The target is a NUDIX domain-containing protein from Enterococcus cecorum, possibly just one domain of it. The site is mostly a face of beta strands, with hydrophobic side chains on show and charged residues among and beside them.

Target sequence: MKISEHFGVYCVCIRNNKLLCVKKHGGPYNGRYDLPGGSRKNGESLLDTLYREMSEETSYQVSQIYDSALYDSFVKINEDEFNHHIFGLYKV

Starting nanobody: DVQLQASGGGSVQAGGSLRLSCVASQNVDDFVLIGWYRQVPGSQRERVALIIRDRLSYAGSVEGRFTISRDNAKNSIYLQMNNLKPEDSAVYYCRAWLTNDYWGQGTQVTVSS

The predicted pose of the binder on its target:
Amino acid sequence: MKISEHFGVYCVCIRNNKLLCVKKHGGPYNGRYDLPGGSRKNGESLLDTLYREMSEETSYQVSQIYDSALYDSFVKINEDEFNHHIFGLYKV
Amino acid sequence: DVQLQASGGGSVQAGGSLRLSCVASQNVDDFVLIGWYRQVPGSQRERVALIIRDRLSYAGSVEGRFTISRDNAKNSIYLQMNNLKPEDSAVYYCRAWLTNDYWGQGTQVTVSS
């Protein structure tokens, strides 16, 4: 059994009872509206990823993090292979 | 205000299946997080299965046995529970979160050995 891993970092920003979303470009969610964020790059801390993705995808800067949580799931690719999807949400 | 109505619980023998439903008073796509938690008396509610936008998250103890899904046209989310075990016995609560937490009233699942 082979397991590959993917780690994403995403931002939950709620203003006036509305969720901030961005239109994604490239990747599996191209053209869809989703949470700001994306994959961690080698050498980045989780906060490095969060700040980079927010800067790249929005006009907002993260001033405070109120909460965070980690989630994961194993996604079957075939009989002998799974992808371990790990993602963090940061409430800002 | 958002209201959630949970149903589909019941008693079943080990190895059996149940499907839980939760109907929301508004479109389930409005929330950051929707899904199912469960609680046994004397314990904290624990995550079972969540939809976070388009991302899925399952507790390890239910991975491969439970499937969460949604139907936006019916304002509903579902939990298909297969190969049930006695340790799955609990009250199952649906949750929706955006600004506030909204919880369903709970539906009891009891699995006999």

Numbering is sequential along each chain, not by an antibody scheme. Every structure and binding outcome here is predicted, not measured.

At the start, the binder's CDR2 lies across the target's Tyr10, Tyr71, Phe87 and Leu89, while CDR3 reaches the target's Val12, Ile14, Asn17 and Lys91. All mutations are in the binder, and each mutant is built on the running best.

## Mutant 1: R55L and L98Y

Arg55 in CDR2 packs against the target's Tyr10 and Phe87 and forms a salt bridge with its Asp34. Leu98 in CDR3 touches the target's Ile14. The double mutant is predicted to engage the target more strongly than the starting design, and becomes the running best.

Leu55 keeps the aromatic contacts without the salt bridge. Tyr98 keeps Ile14 and also lies against the target's Asn17 and Leu19, hydrogen bonding to their backbones. That extra grip plausibly outweighs the lost charge pair and the binder's Asp54 now sitting near the target's Asp34, though neither mutation is tested alone.

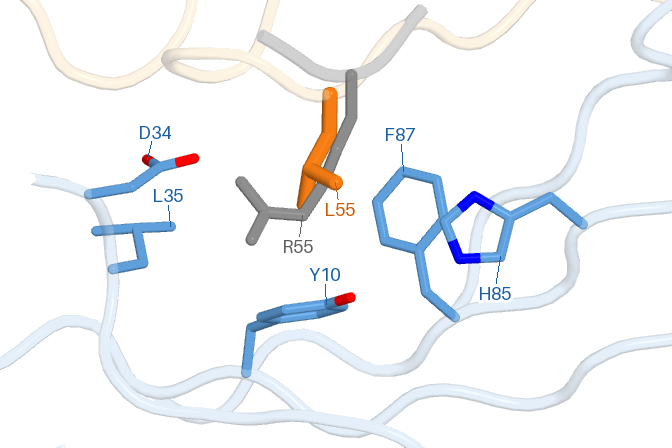
R55L beside the target's Tyr10, Asp34 and Phe87, with the old side chain gray, the new one orange and target residues blue. These views use one predicted model apiece and draw its polar contacts as dashes; some don't hold up in repeat predictions, and the text doesn't count them.

## Mutant 2: W97S

Trp97 in CDR3 rests on the target's Val12 and Lys91. With serine there, the binder is expected to bind far less readily, and no reliable pose emerges. The broad indole ring probably covers both the valine and the lysine's hydrocarbon stem, which a tiny polar side chain cannot do.

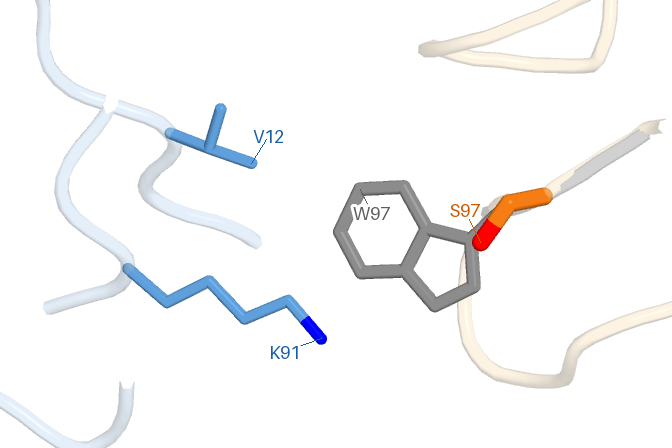
W97S overlaid on the earlier pose, with the target's Val12 and Lys91.

## Mutant 3: L56I

Leu56 in CDR2 only grazes the target's Ser73 and Phe87. In the L56I variant, predicted recognition is about the same, so the running best stays. Isoleucine makes equally faint contact, suggesting that this side chain's branching matters little.

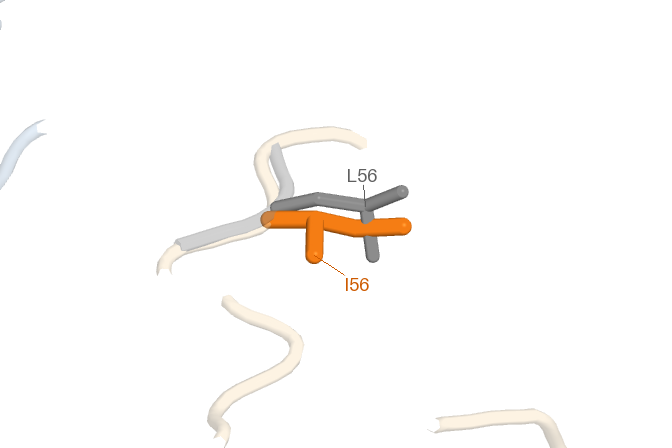
L56I, with no target residue close enough to be drawn.

## Mutant 4: D54G and L55H

Asp54 in CDR2 forms a salt bridge with the target's Arg32, while also pressing against its like-charged Asp34. Leu55 sits on the target's Tyr10 and Phe87. This variant is predicted to engage much less strongly than the running best, with no dependable placement. Glycine removes the charge pair and histidine brings polarity to an aromatic patch; either could be responsible.

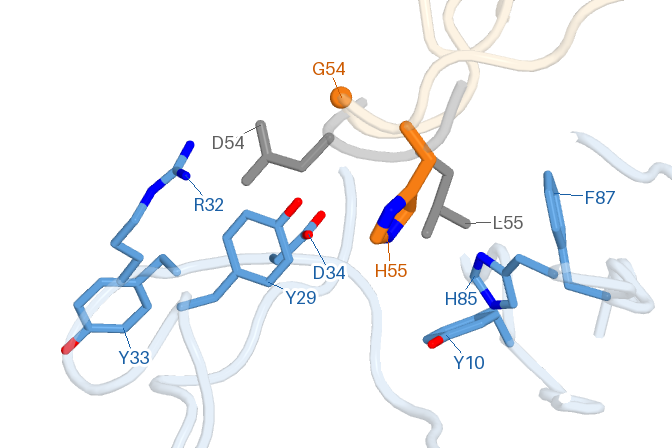
D54G and L55H overlaid on the earlier pose, near the target's Tyr10, Arg32, Asp34 and Phe87.

## Mutant 5: D54P

Here only Asp54, the partner of the target's Arg32, changes. The binder is now expected to bind less readily, and its pose is uncertain. Removing the repulsion from the target's Asp34 apparently doesn't pay for losing the salt bridge, although proline may also strain the loop.

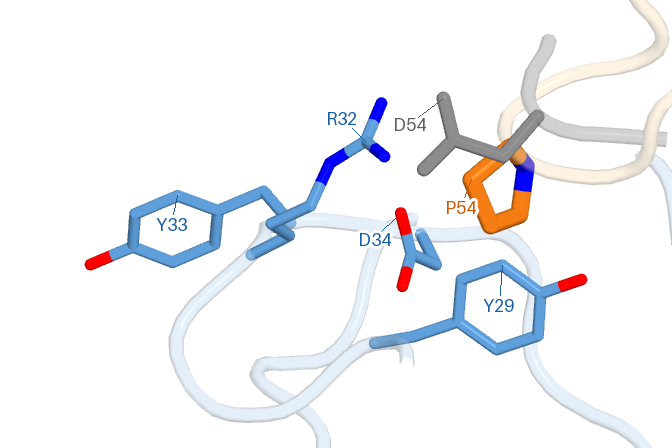
D54P with the target's Tyr29, Arg32, Tyr33 and Asp34.

## Mutant 6: Y98S

Tyr98 contacts the target's Ile14, Asn17 and Leu19 and hydrogen bonds to the backbone there. With serine, modelled recognition is poorer and the binder has no convincing position. Serine has a hydroxyl too, but presumably lacks the reach to deliver it, and has no ring for packing.

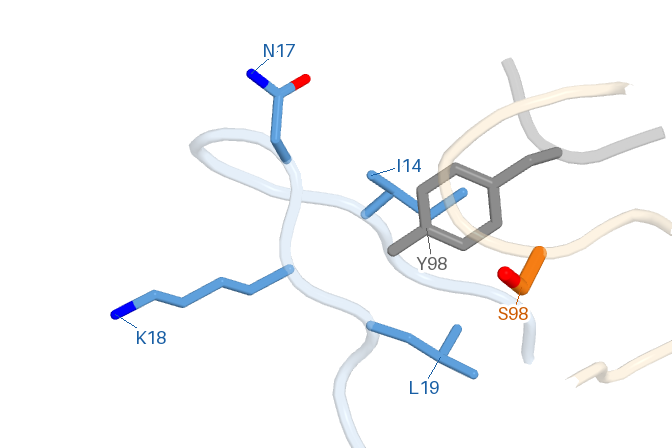
Y98S with the target's Ile14, Asn17, Lys18 and Leu19.

## Mutant 7: L33F and L55Y

Leu33 in CDR1 just brushes the target's Tyr71, and Leu55 lies against its Tyr10 and Phe87. The variant is predicted to engage far less strongly and cannot be placed with confidence. Both replacements are bulkier, so crowding is a reasonable guess, but I can't assign it to one position.

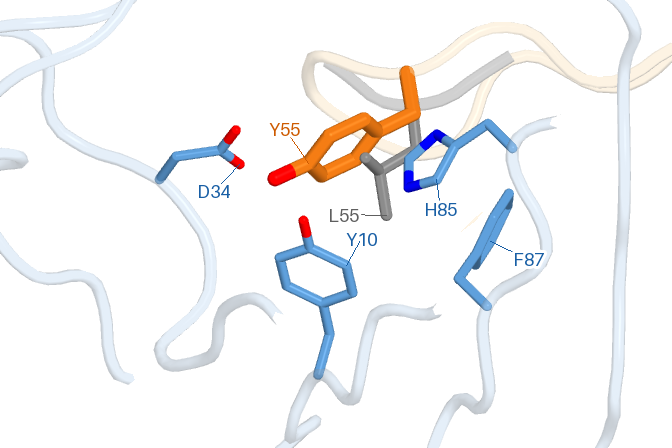
L55Y overlaid on the earlier pose, with the target's Tyr10, Asp34, His85 and Phe87.

## Mutant 8: D54Y and L55I

Again the residues changed are Asp54, paired with the target's Arg32, and Leu55, on its Tyr10 and Phe87. The binder is expected to bind much less readily, without a trustworthy pose. The salt bridge is no longer possible, and beta-branched isoleucine may fit differently from leucine. Since they change together, this doesn't rule out Ile55 by itself.

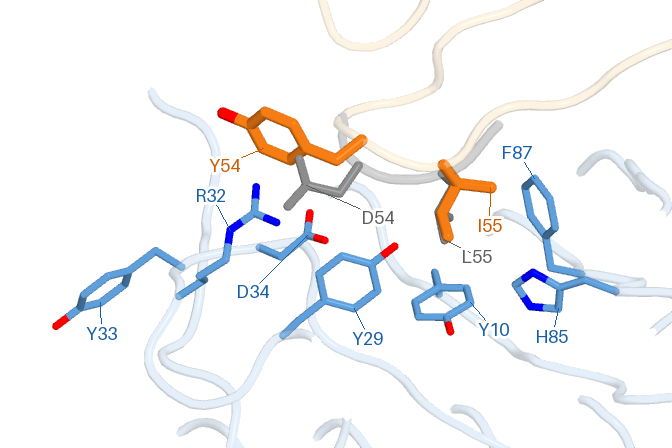
D54Y and L55I overlaid on the earlier pose, near the target's Tyr10, Arg32, Asp34 and Phe87.

## Mutant 9: S57D and Y98N

Ser57 in CDR2 touches the target's Tyr71 and hydrogen bonds to the backbone of its Asp72. Tyr98 holds the target's Ile14, Asn17 and Leu19. Predicted recognition is far poorer, and the docking is unreliable. Aspartate would bring negative charge near the target's Asp72, while asparagine gives up the tyrosine's ring and length, so both may contribute.

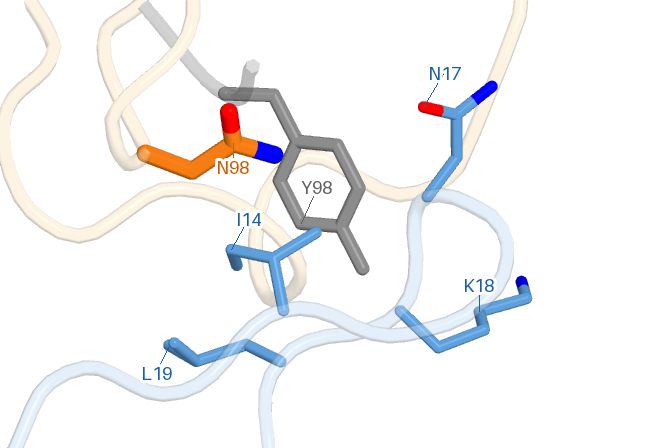
Y98N with the target's Ile14, Asn17, Lys18 and Leu19.

## Mutant 10: S57M

This time only Ser57 changes, where it meets the target's Tyr71 and the Asp72 backbone. The variant is predicted to engage much less strongly, with no settled pose. Methionine might seem a good neighbor for a tyrosine, but it lacks the hydroxyl and probably needs more room than there is.

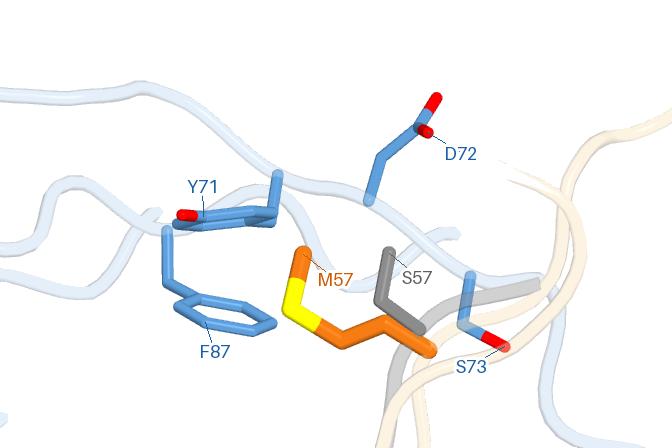
S57M overlaid on the earlier pose, with the target's Tyr71, Asp72, Ser73 and Phe87.

## Mutant 11: W97L and Y98G

Trp97 covers the target's Val12 and Lys91, and Tyr98 its Ile14, Asn17 and Leu19. The binder is now expected to bind far less readily, and its placement is doubtful. Losing both rings likely strips away much of CDR3's contact surface, and glycine may loosen the loop as well.

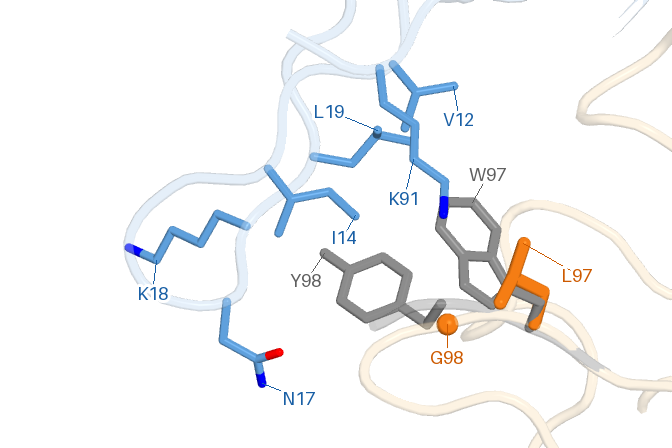
W97L and Y98G overlaid on the earlier pose, near the target's Val12, Ile14, Leu19 and Lys91.

## Mutant 12: V32I and Y58P

Val32 in CDR1 packs against the target's Val12 and Leu19, while Tyr58 in CDR2 only skims its Asp72 and Ser73. Modelled recognition is poorer, with no clear pose. Isoleucine could overfill the valine's space, or proline could distort the backbone beside Ser57; the contacts don't settle which.

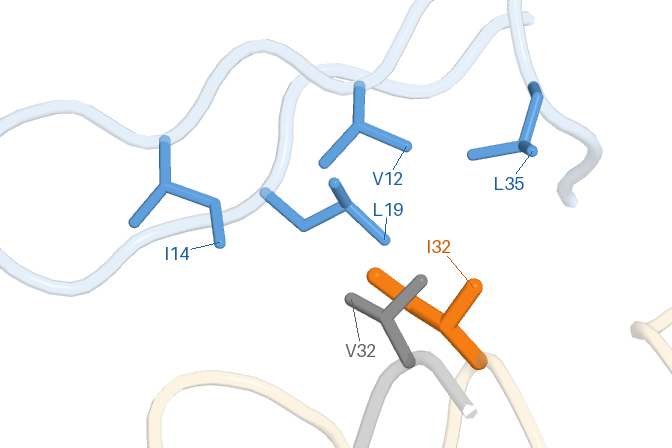
V32I with the target's Val12, Ile14, Leu19 and Leu35.

## Mutant 13: S57R

Ser57, tucked against the target's Tyr71 and bonded to its Asp72 backbone, becomes arginine. This variant is predicted to engage far less strongly, and no credible pose results. A positive charge near the target's aspartate is evidently not enough. Taken with methionine, this suggests a close fit that needs a small side chain.

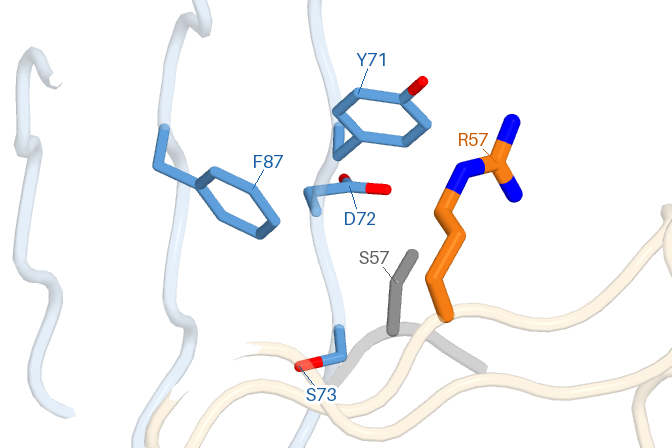
S57R with the target's Tyr71, Asp72, Ser73 and Phe87.

## Mutant 14: W97F and Y98L

Trp97 lies on the target's Val12 and Lys91, and Tyr98 bonds to the backbone of its Asn17 and Leu19. The binder is expected to bind less readily, and its position is uncertain. Phenylalanine is smaller than tryptophan, and leucine has no hydroxyl. The drop is milder than with W97L and Y98G, consistent with hydrophobic bulk preserving part of the fit.

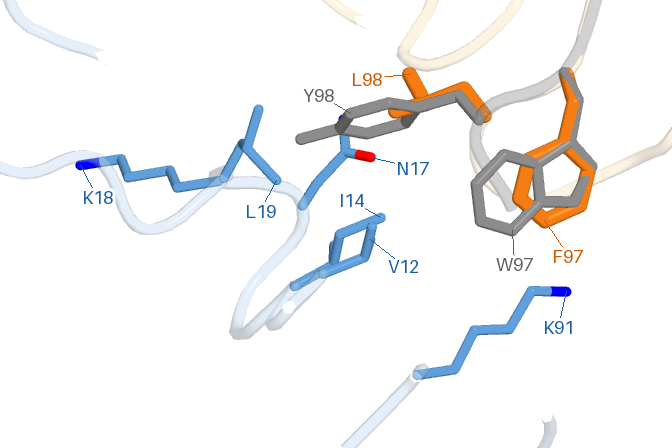
W97F and Y98L overlaid on the earlier pose, near the target's Val12, Ile14, Leu19 and Lys91.

## Mutant 15: L33E

Leu33 in CDR1 makes only glancing contact with the target's Tyr71. In the L33E variant, predicted recognition is far better, and it becomes the running best.

Glu33 forms a salt bridge with the target's Lys91, so a nearly idle side chain gains a specific partner, which probably explains the gain. The binder's Arg95 now also sits near that lysine, a repulsion the glutamate may soften. Meanwhile, the binder's Asp54 no longer presses against the target's Asp34, though it stays close.

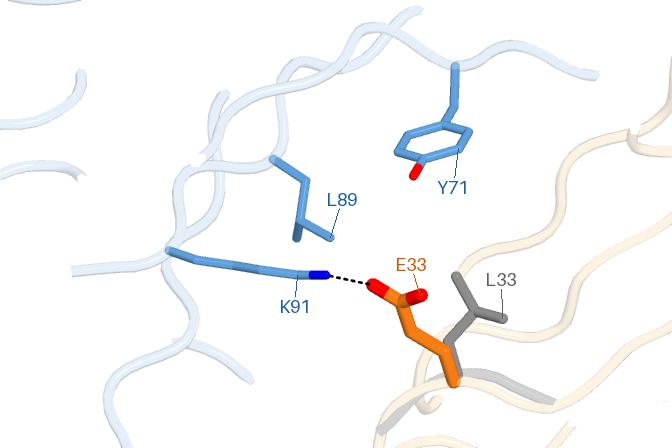
L33E with the target's Tyr71, Leu89 and Lys91.

## Mutant 16: R53G and D54P

Arg53 in CDR2 lies on the target's Leu19 and Leu35. Asp54 now touches the target's Tyr29, as well as pairing with its Arg32 near Asp34. The variant is predicted to engage less strongly than the running best. Gly53 makes no consistent contact, and Pro54 merely rests against the target's Asp34. Losing both the leucine packing and the salt bridge is the likely cost.

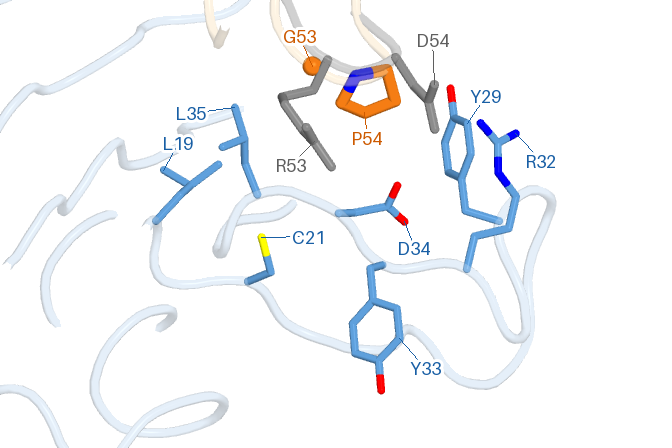
R53G and D54P near the target's Leu19, Arg32, Asp34 and Leu35.

## Mutant 17: R53Y and Y58S

Arg53 packs against the target's Leu19 and Leu35, and Tyr58 now shares a backbone-to-backbone hydrogen bond with its Asp72. The binder is expected to bind more readily, making this the running best.

Tyr53 keeps both leucines, adds the target's Cys21, Tyr33 and Asp34, and hydrogen bonds to the backbone of that Tyr33. Ser58 retains the bond to Asp72, which needs no particular side chain. In the framework, the binder's Arg47 gains a hydrogen bond to the target's Leu70 backbone, and the binder's Val62 meets the target's Met1 and Phe74 as the binder's Glu63 lets go of Phe74. A ring plausibly suits the leucine patch better than arginine does, but the two mutations aren't separated.

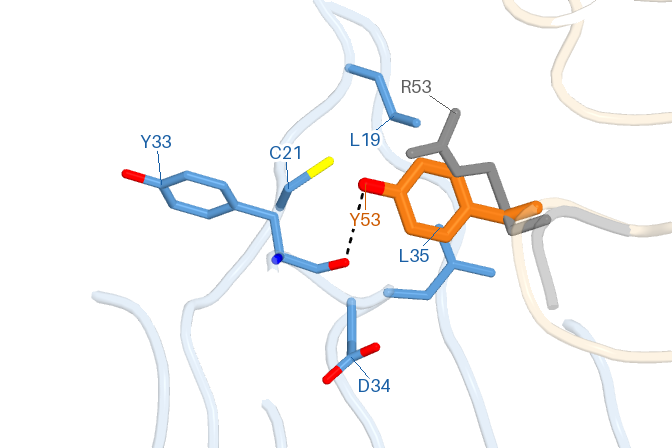
R53Y with the target's Leu19, Cys21, Tyr33, Asp34 and Leu35.

## Mutant 18: I52Y and S58P

Ile52 in CDR2 nestles among the target's Tyr71, Phe87 and Leu89, and Ser58 bonds through its backbone to the target's Asp72. Predicted recognition is far poorer, with no reliable pose. Tyrosine may be too large for that hydrophobic cluster, and proline, which has no backbone NH, could disrupt the backbone pairing.

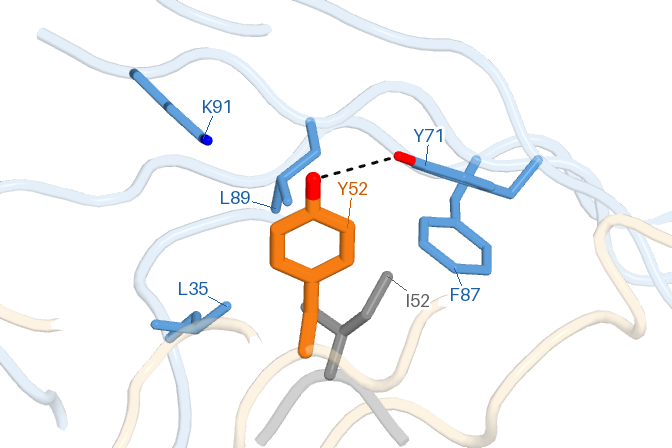
I52Y overlaid on the earlier pose, with the target's Tyr71, Phe87 and Leu89.

## What this target wants

The best design overall is mutant 17, carrying L33E, R53Y, R55L, Y58S and L98Y. It is predicted to bind far better than the start, with a confidently modelled interface.

Its sequence: DVQLQASGGGSVQAGGSLRLSCVASQNVDDFVEIGWYRQVPGSQRERVALIIYDLLSSAGSVEGRFTISRDNAKNSIYLQMNNLKPEDSAVYYCRAWYTNDYWGQGTQVTVSS

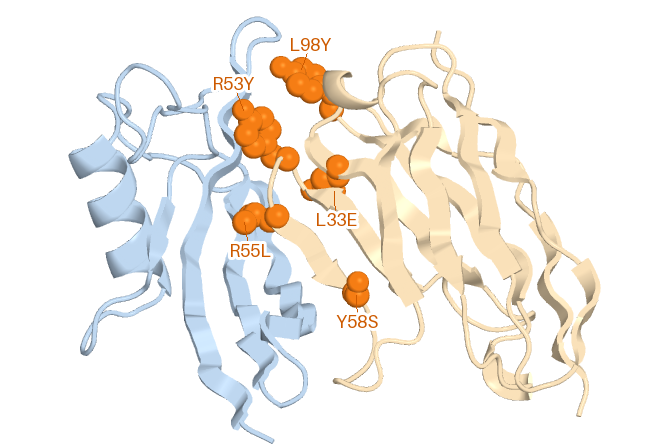
The whole final complex, with the target pale blue, the binder pale orange and side chains that differ from the start as orange spheres.

The predictions favor a hydrophobic center, with the binder's Ile52 and Leu55 over the target's Tyr10, Tyr71, Phe87 and Leu89, and its Trp97 on the target's Val12 and Lys91. Around that, they favor binder tyrosines at 53 and 98, which combine packing near the target's Leu19 with hydrogen bonds to its backbone. They also favor acids facing the target's basic residues: Glu33 for Lys91, the clearest single gain, and Asp54 for Arg32.

Along the target's Tyr71 to Ser73 strand, the models prefer a small serine at binder position 57 and a backbone free to hydrogen bond at 58. Position 56 accepts leucine or isoleucine.

The changes to avoid, on these predictions, are shrinking the binder's Trp97 or Tyr98, removing its Asp54, and putting long side chains at 57. Aromatics at 52 or 55 and proline at 58 also look risky, although they appear only alongside other mutations.